# Substitutions in a minibinder against a bacterial phosphatase domain protein

The target is a bacterial phosphotyrosine protein phosphatase I domain-containing protein.

Target sequence: MNHLLFVCSQNRLRSPTAEHVFSAYRSVECMSAGTNNDAEVALSGELVEWADIIFVMEKAHRNKLSSKFKRHLAGKRVICLDIPDDYEYMQEELVQLLKTRVSRHVPDLAAGGLAVHPADMR

Starting binder: SLAQAEREIEEARQKLQRMLSNSESLFIAAMSKGGLSKQDRADNKQLFENEVHAAHLIFEKKVERILAAYAASQ

The two are predicted to dock like this:
């Protein structure tokens, strides 16, 4: 199972949208974080170690990841999605952009089908 | 199976304890260095808190997934 970590600055809009969208798939487990210390979930060595693939929204996020967590990145794929900070949480345009760009790098994403989301069981 | 879910949850708990212990050790080592500024100490504390928070989130996510798989098998 692939562990996907989505990274933006504040972990309030882009990366939580990605986490929510892709948590629907059984083939992956998703988390999200922000590069800023005041982010909702701040990026950490534990999250970087947990991840198999790290998706960053902008090149600046990649640069911060590489500078702060270089020793944790050995053997990990870091992919920049080039998604600007122009979207609200779960905005439909953002969701479609994420689906398009992330699926290019996780070719078996839909093969396992959709998860029974924990929130859907409540 | 229930027995499988219980084994997987126990494994996740043990991983959580290892992550917490590791984070505490790194924090103690970072705080033991000489020449720390006030900002350095605040940064070390924030890093430790972020790592503890991340460890619990990883555990919670894993348990949720284990329970969802068990429920689907009923």
């Amino acid at each position: 199972m692939n562990h996907l970590l989505f990274v933006c600055s504040q972990n309030r809009l882009r990366s939580p949208t990605a986490e929510h969208v892709f948590s629907a798939y059984r083939s992956v487990e998703c988390m999200s974080a922000g590069t800023n210390n005041d982010a909702e979930v701040a990026l950490s060595g534990e999250l970087v170690e947990w991840a198999d693939i790290i998706f960053v929204m902008e090149k600046a996020h990649r640069n911060k990841l590489s500078s702060k967590f270089k020793r944790h990145l050995a053997g990990k794929r870091v992919i920049c999605l080039d998604i600007p900070d122009d979207y609200e949480y779960m905005q439909e345009e953002l969701v479609q952009l994420l689906k398009t760009r992330v699926s290019r790098h996780v070719p078996d994403l839909a093969a396992g089908g959709l998860a029974v989301h924990p929130a859907d069981m409540r | 199976s229930l027995a499988q879910a219980e084994r997987e949850i126990e494994e996740a708990r043990q991983k959580l304890q290892r992550m917490l212990s590791n984070s505490e050790s790194l924090f103690i080592a970072a705080m033991s260095k000489g020449g720390l500024s006030k900002q350095d100490r605040a940064d070390n504390k924030q890093l430790f808190e972020n790592e503890v928070h991340a460890a619990h989130l990883i555990f919670e996510k894993k348990v949720e997934r284990i329970l969802a798989a068990y429920a689907a098998s009923q």

Nothing here has been assayed; the structures and all effects on binding are a model's predictions.

## Helix 2 and the target's K68

The first design makes the substitution L47→D on binder helix 2, and interaction with the target is predicted to be strongly favoured over the start. The binder's leucine has no stable partner, whereas aspartate forms a salt bridge with target K68. That pairing of opposite charges is the likely source of the gain. This design becomes the reference, meaning the best so far, on which each new design is built and against which it is judged.

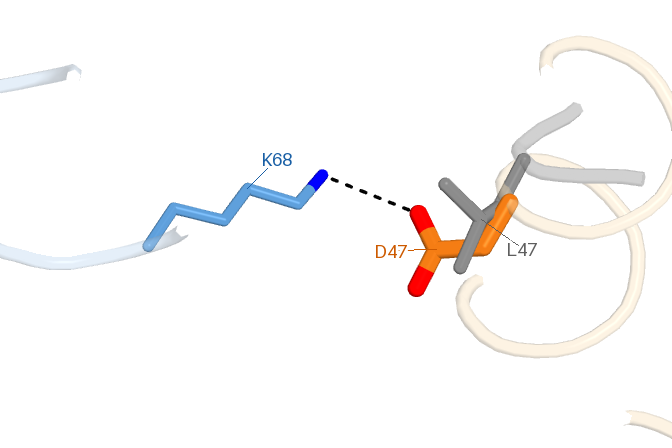
Binder L47→D beside target K68, with the old side chain gray, the new one orange and the target residue blue. Dashes in these pictures mark polar contacts in a single prediction; the text counts only contacts that most of the models share.

## Around the target's M31, L47 and E29

Variant A54→V has far lower predicted affinity than the reference. Binder A54 rests against target L47, and with valine the model cannot place the binder reliably. Both side chains are nonpolar, so I suspect size: the helix may sit too close to the target to fit a branched residue. A54 stays.

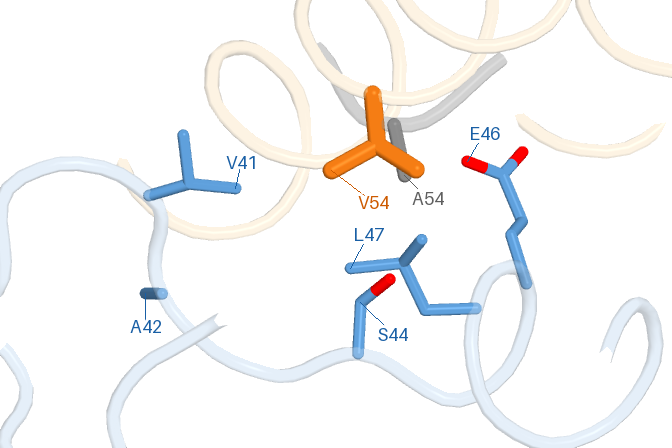
Binder A54→V with target V41, A42, S44, E46 and L47.

Here L57→Y, also on helix 2, sharply lowers modelled binding. Leucine lies against target M31 and V41, tyrosine touches the same residues, and binder E51 even picks up a contact with target S44. The contacts don't explain the drop. The reference keeps L57.

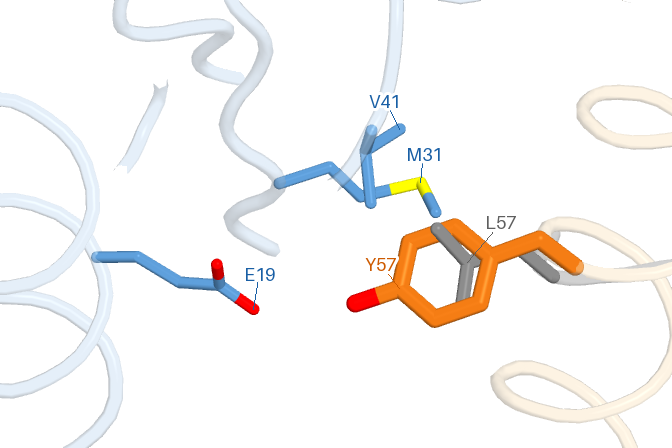
Binder L57→Y with target E19, M31 and V41.

With I58→Y at the next position, interaction is expected to be strongly disfavoured. Binder I58 nestles among target M31, L47 and W50, a hydrophobic cluster well suited to an aliphatic side chain. The tyrosine design has no dependable bound arrangement, possibly because its rigid ring is too large for the space, and it is dropped.

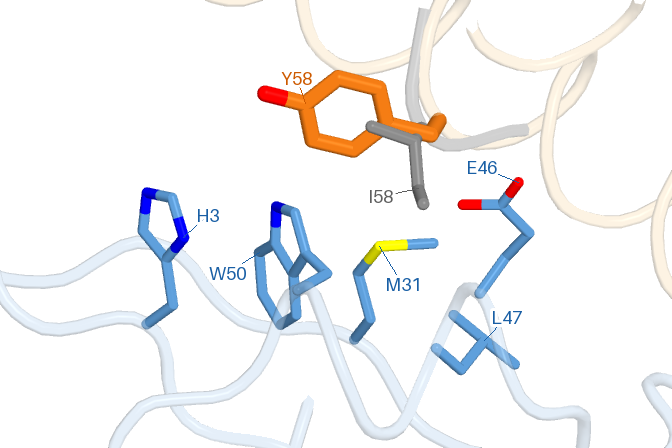
Binder I58→Y, overlaid on the reference pose, with target M31, L47 and W50.

The variant combining N22→Y on helix 1 and R65→K on helix 2 has lower computed affinity. Binder N22 only grazes target E46, and tyrosine finds no lasting contact. Binder R65 hydrogen-bonds to the backbone of target R26 and V28 and leans on E29; lysine keeps the V28 and E29 contacts but loses R26. That lost bond may matter, though the two substitutions can't be separated. Neither is kept.

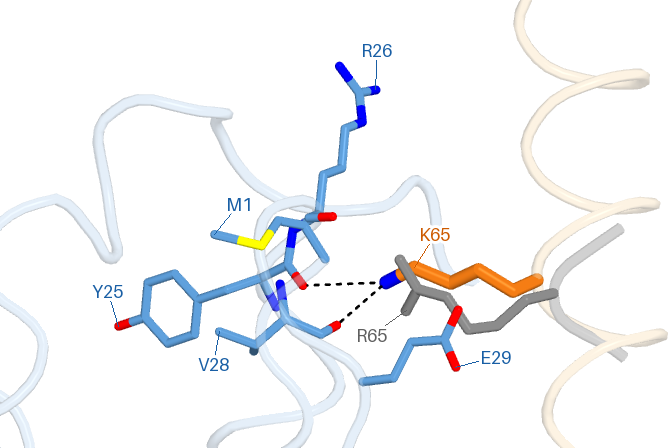
Binder R65→K with target R26, V28 and E29.

Here I58→R greatly reduces predicted binding. Isoleucine's fit against target M31, L47 and W50 gives way to a complex the model can't settle. Burying a long, charged side chain among nonpolar ones is usually costly, which is a plausible reading here. I58 stays.

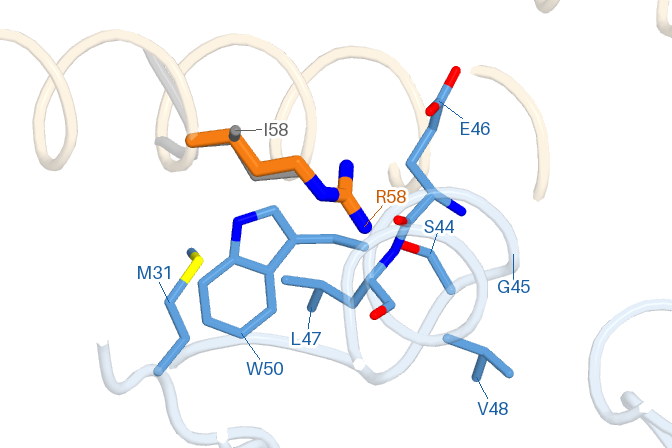
Binder I58→R, overlaid on the reference pose, with target M31, E46, L47 and W50.

## Along the target's A42 to E46

With N50→V and E51→H together on helix 2, interaction is predicted to be heavily disfavoured. Binder N50 brushes target A42, L43 and S44, while valine settles against A42. Histidine keeps binder E51's contact with target E46 and removes the close approach of like charges, which sounds helpful. However, the salt bridge from binder D47 to target K68 disappears, perhaps outweighing any local benefit. Both substitutions are discarded.

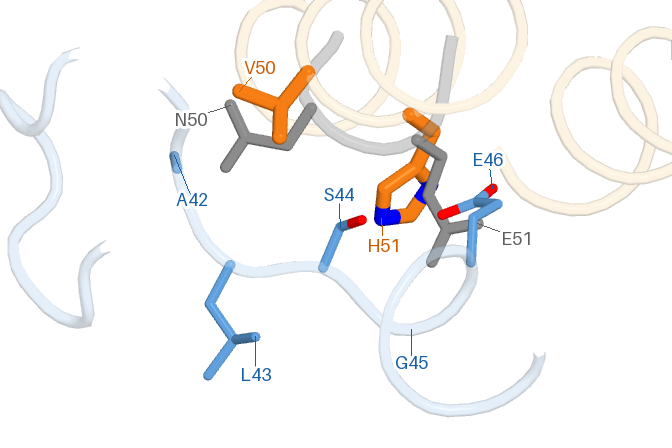
Binder N50→V and E51→H with target A42 through E46.

Variant N50→D has a predicted affinity similar to the reference. Asparagine skims target A42, L43 and S44, and the similarly sized aspartate skims A42 and S44. With contact this light, the added charge seems to matter little. The reference retains N50.

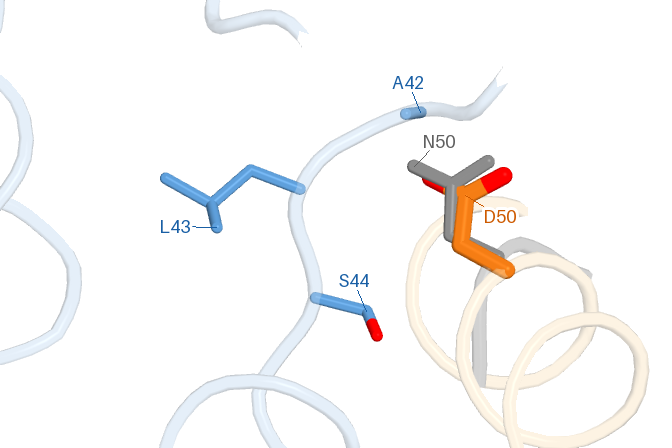
Binder N50→D with target A42, L43 and S44.

Here E51→K with L57→E lowers computed binding by a wide margin. In the reference, binder E51 touches target E46 and binder L57 covers target M31 and V41; the new design has no reliable placement. Lysine could in principle pair with E46, while glutamate brings a charge to a nonpolar patch. Either substitution could be responsible, and neither goes forward.

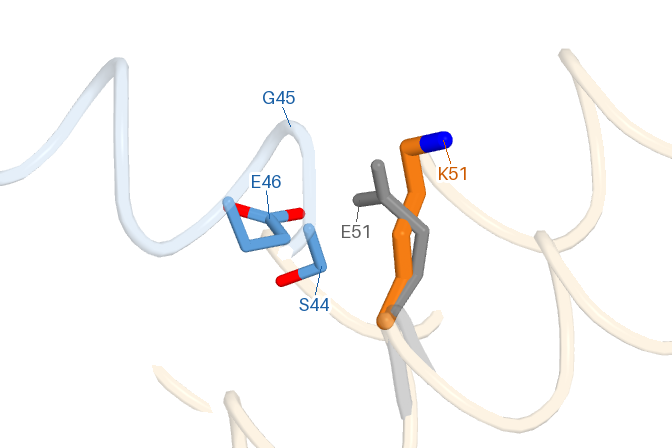
Binder E51→K, overlaid on the reference pose, with target S44, G45 and E46.

With E51→R alone, interaction is expected to be disfavoured. Arginine does turn the like-charge contact with target E46 into a salt bridge, and binder R65 gains a contact with target M1. But binder M19 comes off E46, and binder D47 loses its bridge to target K68. The new ion pair apparently costs more elsewhere than it returns, so check the whole interface after a charge reversal. E51 stays.

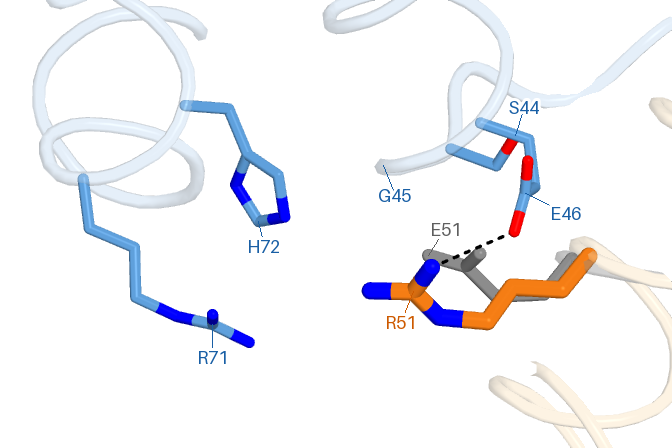
Binder E51→R with target S44, G45, E46, R71 and H72.

The variant pairing M19→N on helix 1 with E51→L has much lower modelled affinity. Both original binder residues lie against target E46, and without them no trustworthy complex emerges. Asparagine is shorter and more polar than methionine, and leucine's side chain can't hydrogen-bond, but this design doesn't tell us which matters. The reference is unchanged.

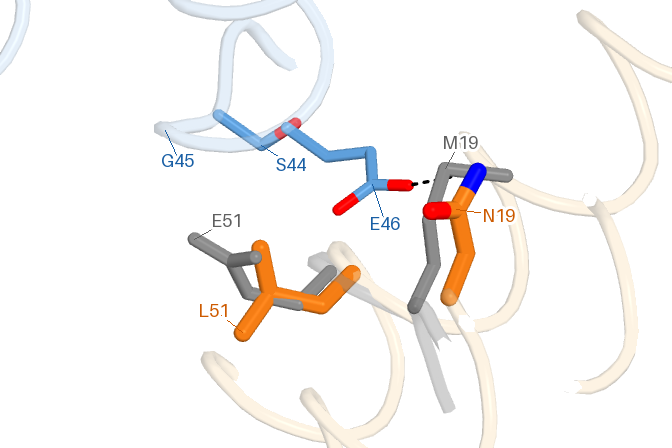
Binder M19→N and E51→L with target S44, G45 and E46.

## The target's E29 to M31 strand and binder helix 1

Here I58→V with R65→E cuts predicted binding steeply. The model finds no convincing way to dock this design. Valine trims the side chain that meets target M31, L47 and W50. Glutamate can't donate arginine's hydrogen bonds to the backbone of target R26 and V28, and would put a negative charge near target E29. Both are plausible liabilities, and both are dropped.

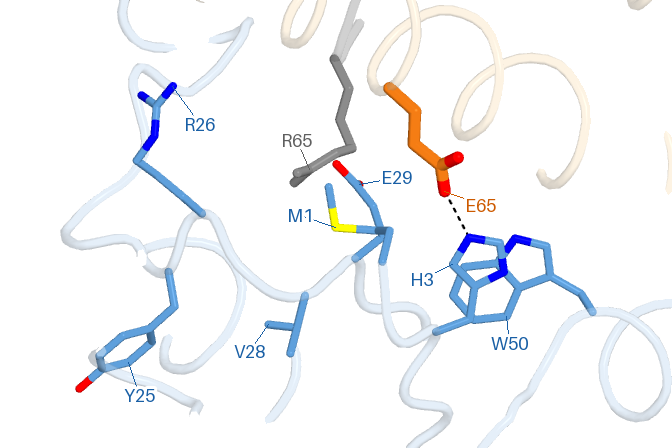
Binder R65→E with target M1, R26, V28 and E29.

With M19→Y on helix 1, the computed interaction is disfavoured. Tyrosine sits against target E46 as methionine does, and binder E51 adds a contact with target S44, so the contacts offer no clear cause. A flexible chain may simply fit better than a ring. M19 stays.

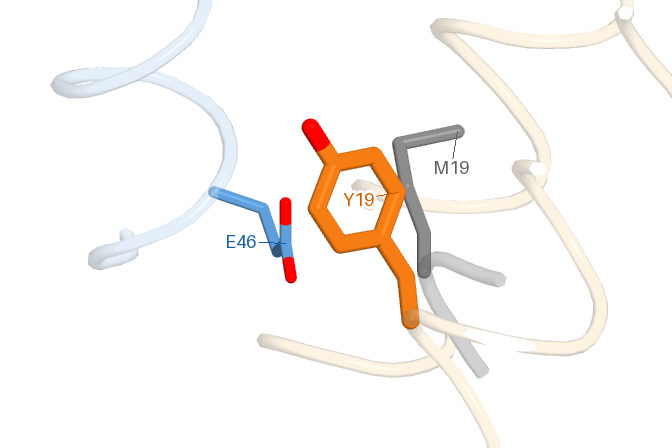
Binder M19→Y with target E46.

The variant carrying K62→R and R65→T on helix 2 has higher predicted affinity. Binder R62 preserves lysine's salt bridge to target E29. Binder T65 gives up the backbone bonds to target R26 and V28, but stays against E29, hydrogen-bonds to it and touches target M1. Binder A72 also reaches target V116. Concentrating polar contacts on E29 may be what helps, although neither substitution can be credited alone. Both enter the new reference.

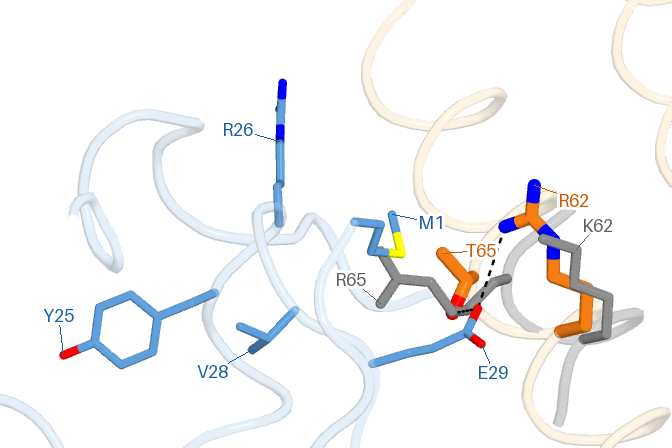
Binder K62→R and R65→T with target M1, R26, V28 and E29.

Here K61→L on helix 2 greatly lowers expected binding. Lysine does double duty: its charged tip pairs with target E19 while its chain lies along target E29 and M31. Leucine keeps that packing and adds target W50, but can't form the salt bridge. Elsewhere, binder E51 gains backbone hydrogen bonds to target G45 and E46, while binder S23, R62 and A72 lose their links to target E46, E29 and V116 respectively. Extra hydrophobic contact seems a poor trade for these losses, and K61 stays.

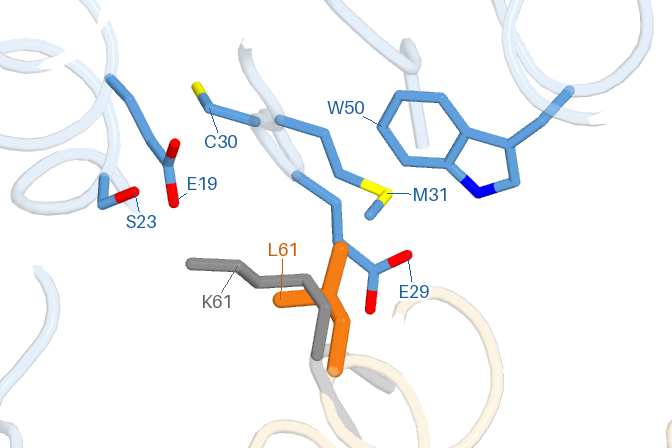
Binder K61→L with target E19, E29, M31 and W50.

## Both helices at the target's E46 and L47

With S23→Q on binder helix 1, interaction is predicted to be favoured. Serine hydrogen-bonds to target E46, and the longer glutamine both bonds to it and rests against it. On helix 2, binder N50 now meets target A42, and binder E51 gains contact with target S44 and a hydrogen bond to the G45 backbone. This suggests closer seating along the whole stretch. Q23 joins the reference.

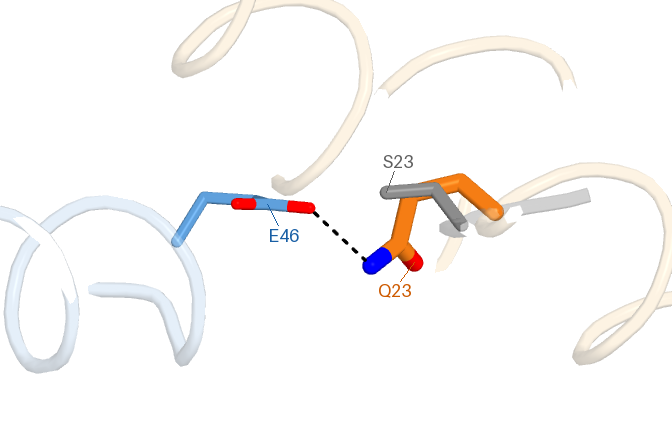
Binder S23→Q with target E46.

Variant Q23→M has lower computed affinity than that new reference. Methionine still touches target E46, but the hydrogen bond is gone, as is the packing of binder N50 against target A42. Since the two side chains are similar in length, the comparison points to the polar amide as the useful feature. Q23 stays.

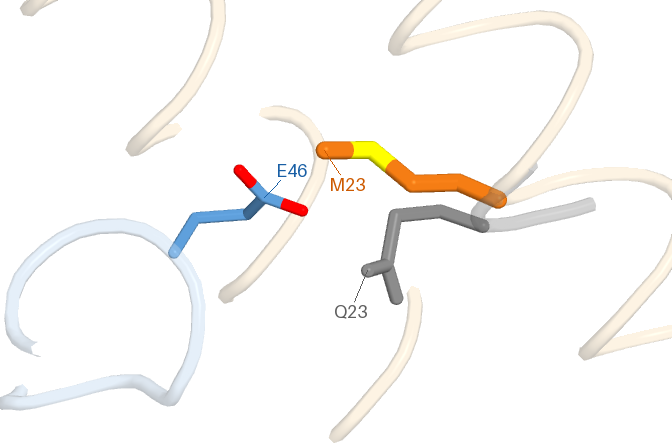
Binder Q23→M with target E46.

Here E51→Y sharply reduces modelled binding. In this reference, binder E51 lies along target S44, G45 and E46 and hydrogen-bonds to the backbone of G45 and E46. Tyrosine keeps only the packing against E46. Binder D47 also loses its bridge to target K68, and binder Q23 and N50 no longer sit snugly against target E46 and A42. The bulky ring probably unsettles the surrounding interface, and E51 is retained.

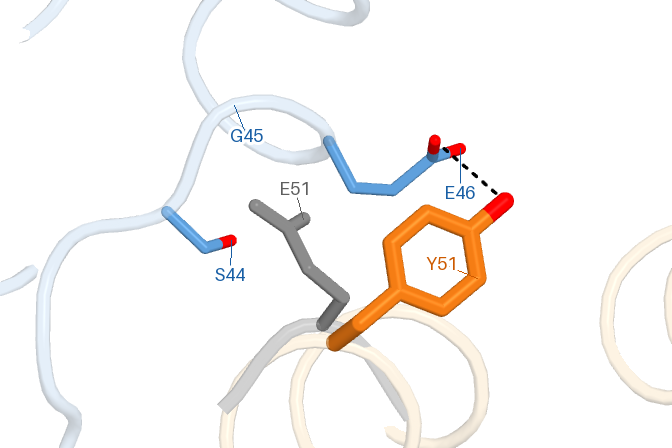
Binder E51→Y with target S44, G45 and E46.

With A54→Y, interaction is predicted to be strongly disfavoured. Alanine's methyl group fits against target L47, whereas tyrosine leaves the binder without a credible bound position. Valine has the same effect, which supports the idea that there is little room here. A54 stays.

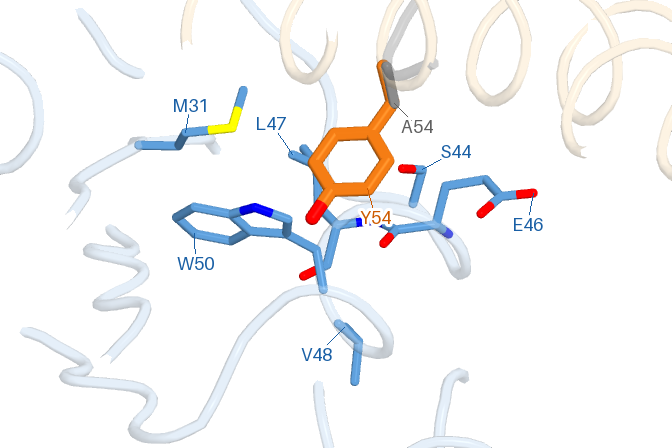
Binder A54→Y, overlaid on the reference pose, with target M31, E46, L47 and W50.

## The whole interface

The best design overall carries L47→D, K62→R, R65→T and S23→Q. It is predicted to bind far better than the start, and its interface is modelled with confidence.

Final binder: SLAQAEREIEEARQKLQRMLSNQESLFIAAMSKGGLSKQDRADNKQDFENEVHAAHLIFEKRVETILAAYAASQ

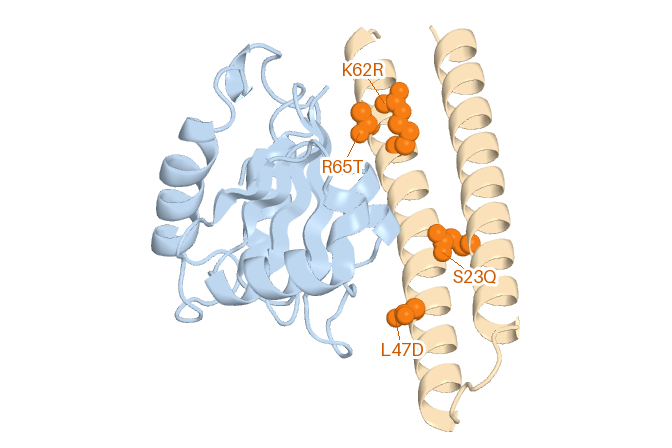
The final complex, with the target pale blue, the binder pale orange and side chains that differ from the start as orange spheres.

The predictions favour a compact nonpolar centre on binder helix 2: a small A54 against target L47, L57 against target V41, and I58 among target M31, L47 and W50. Avoid enlarging position 54 or putting tyrosine at any of the three. Designs with a charge at 57 or 58 also fare badly, though at 57 that change is never tested alone.

Around that centre, they favour matched charges: binder D47 for target K68, binder K61 for target E19, and a basic residue at binder 62 for target E29. The preferred pairing there is R62 with T65, whose hydroxyl can also bond to E29. Avoid trading the charge of K61 for hydrophobic contact.

Near target E46, the model prefers a flexible M19 and a long hydrogen-bonding Q23 on the binder, while position 50 accepts asparagine or aspartate. Keep binder E51 despite its like-charged neighbour. It bonds to the target backbone in the final design, every design replacing it has weaker predicted binding, and those that still dock reliably all lose the salt bridge between binder D47 and target K68.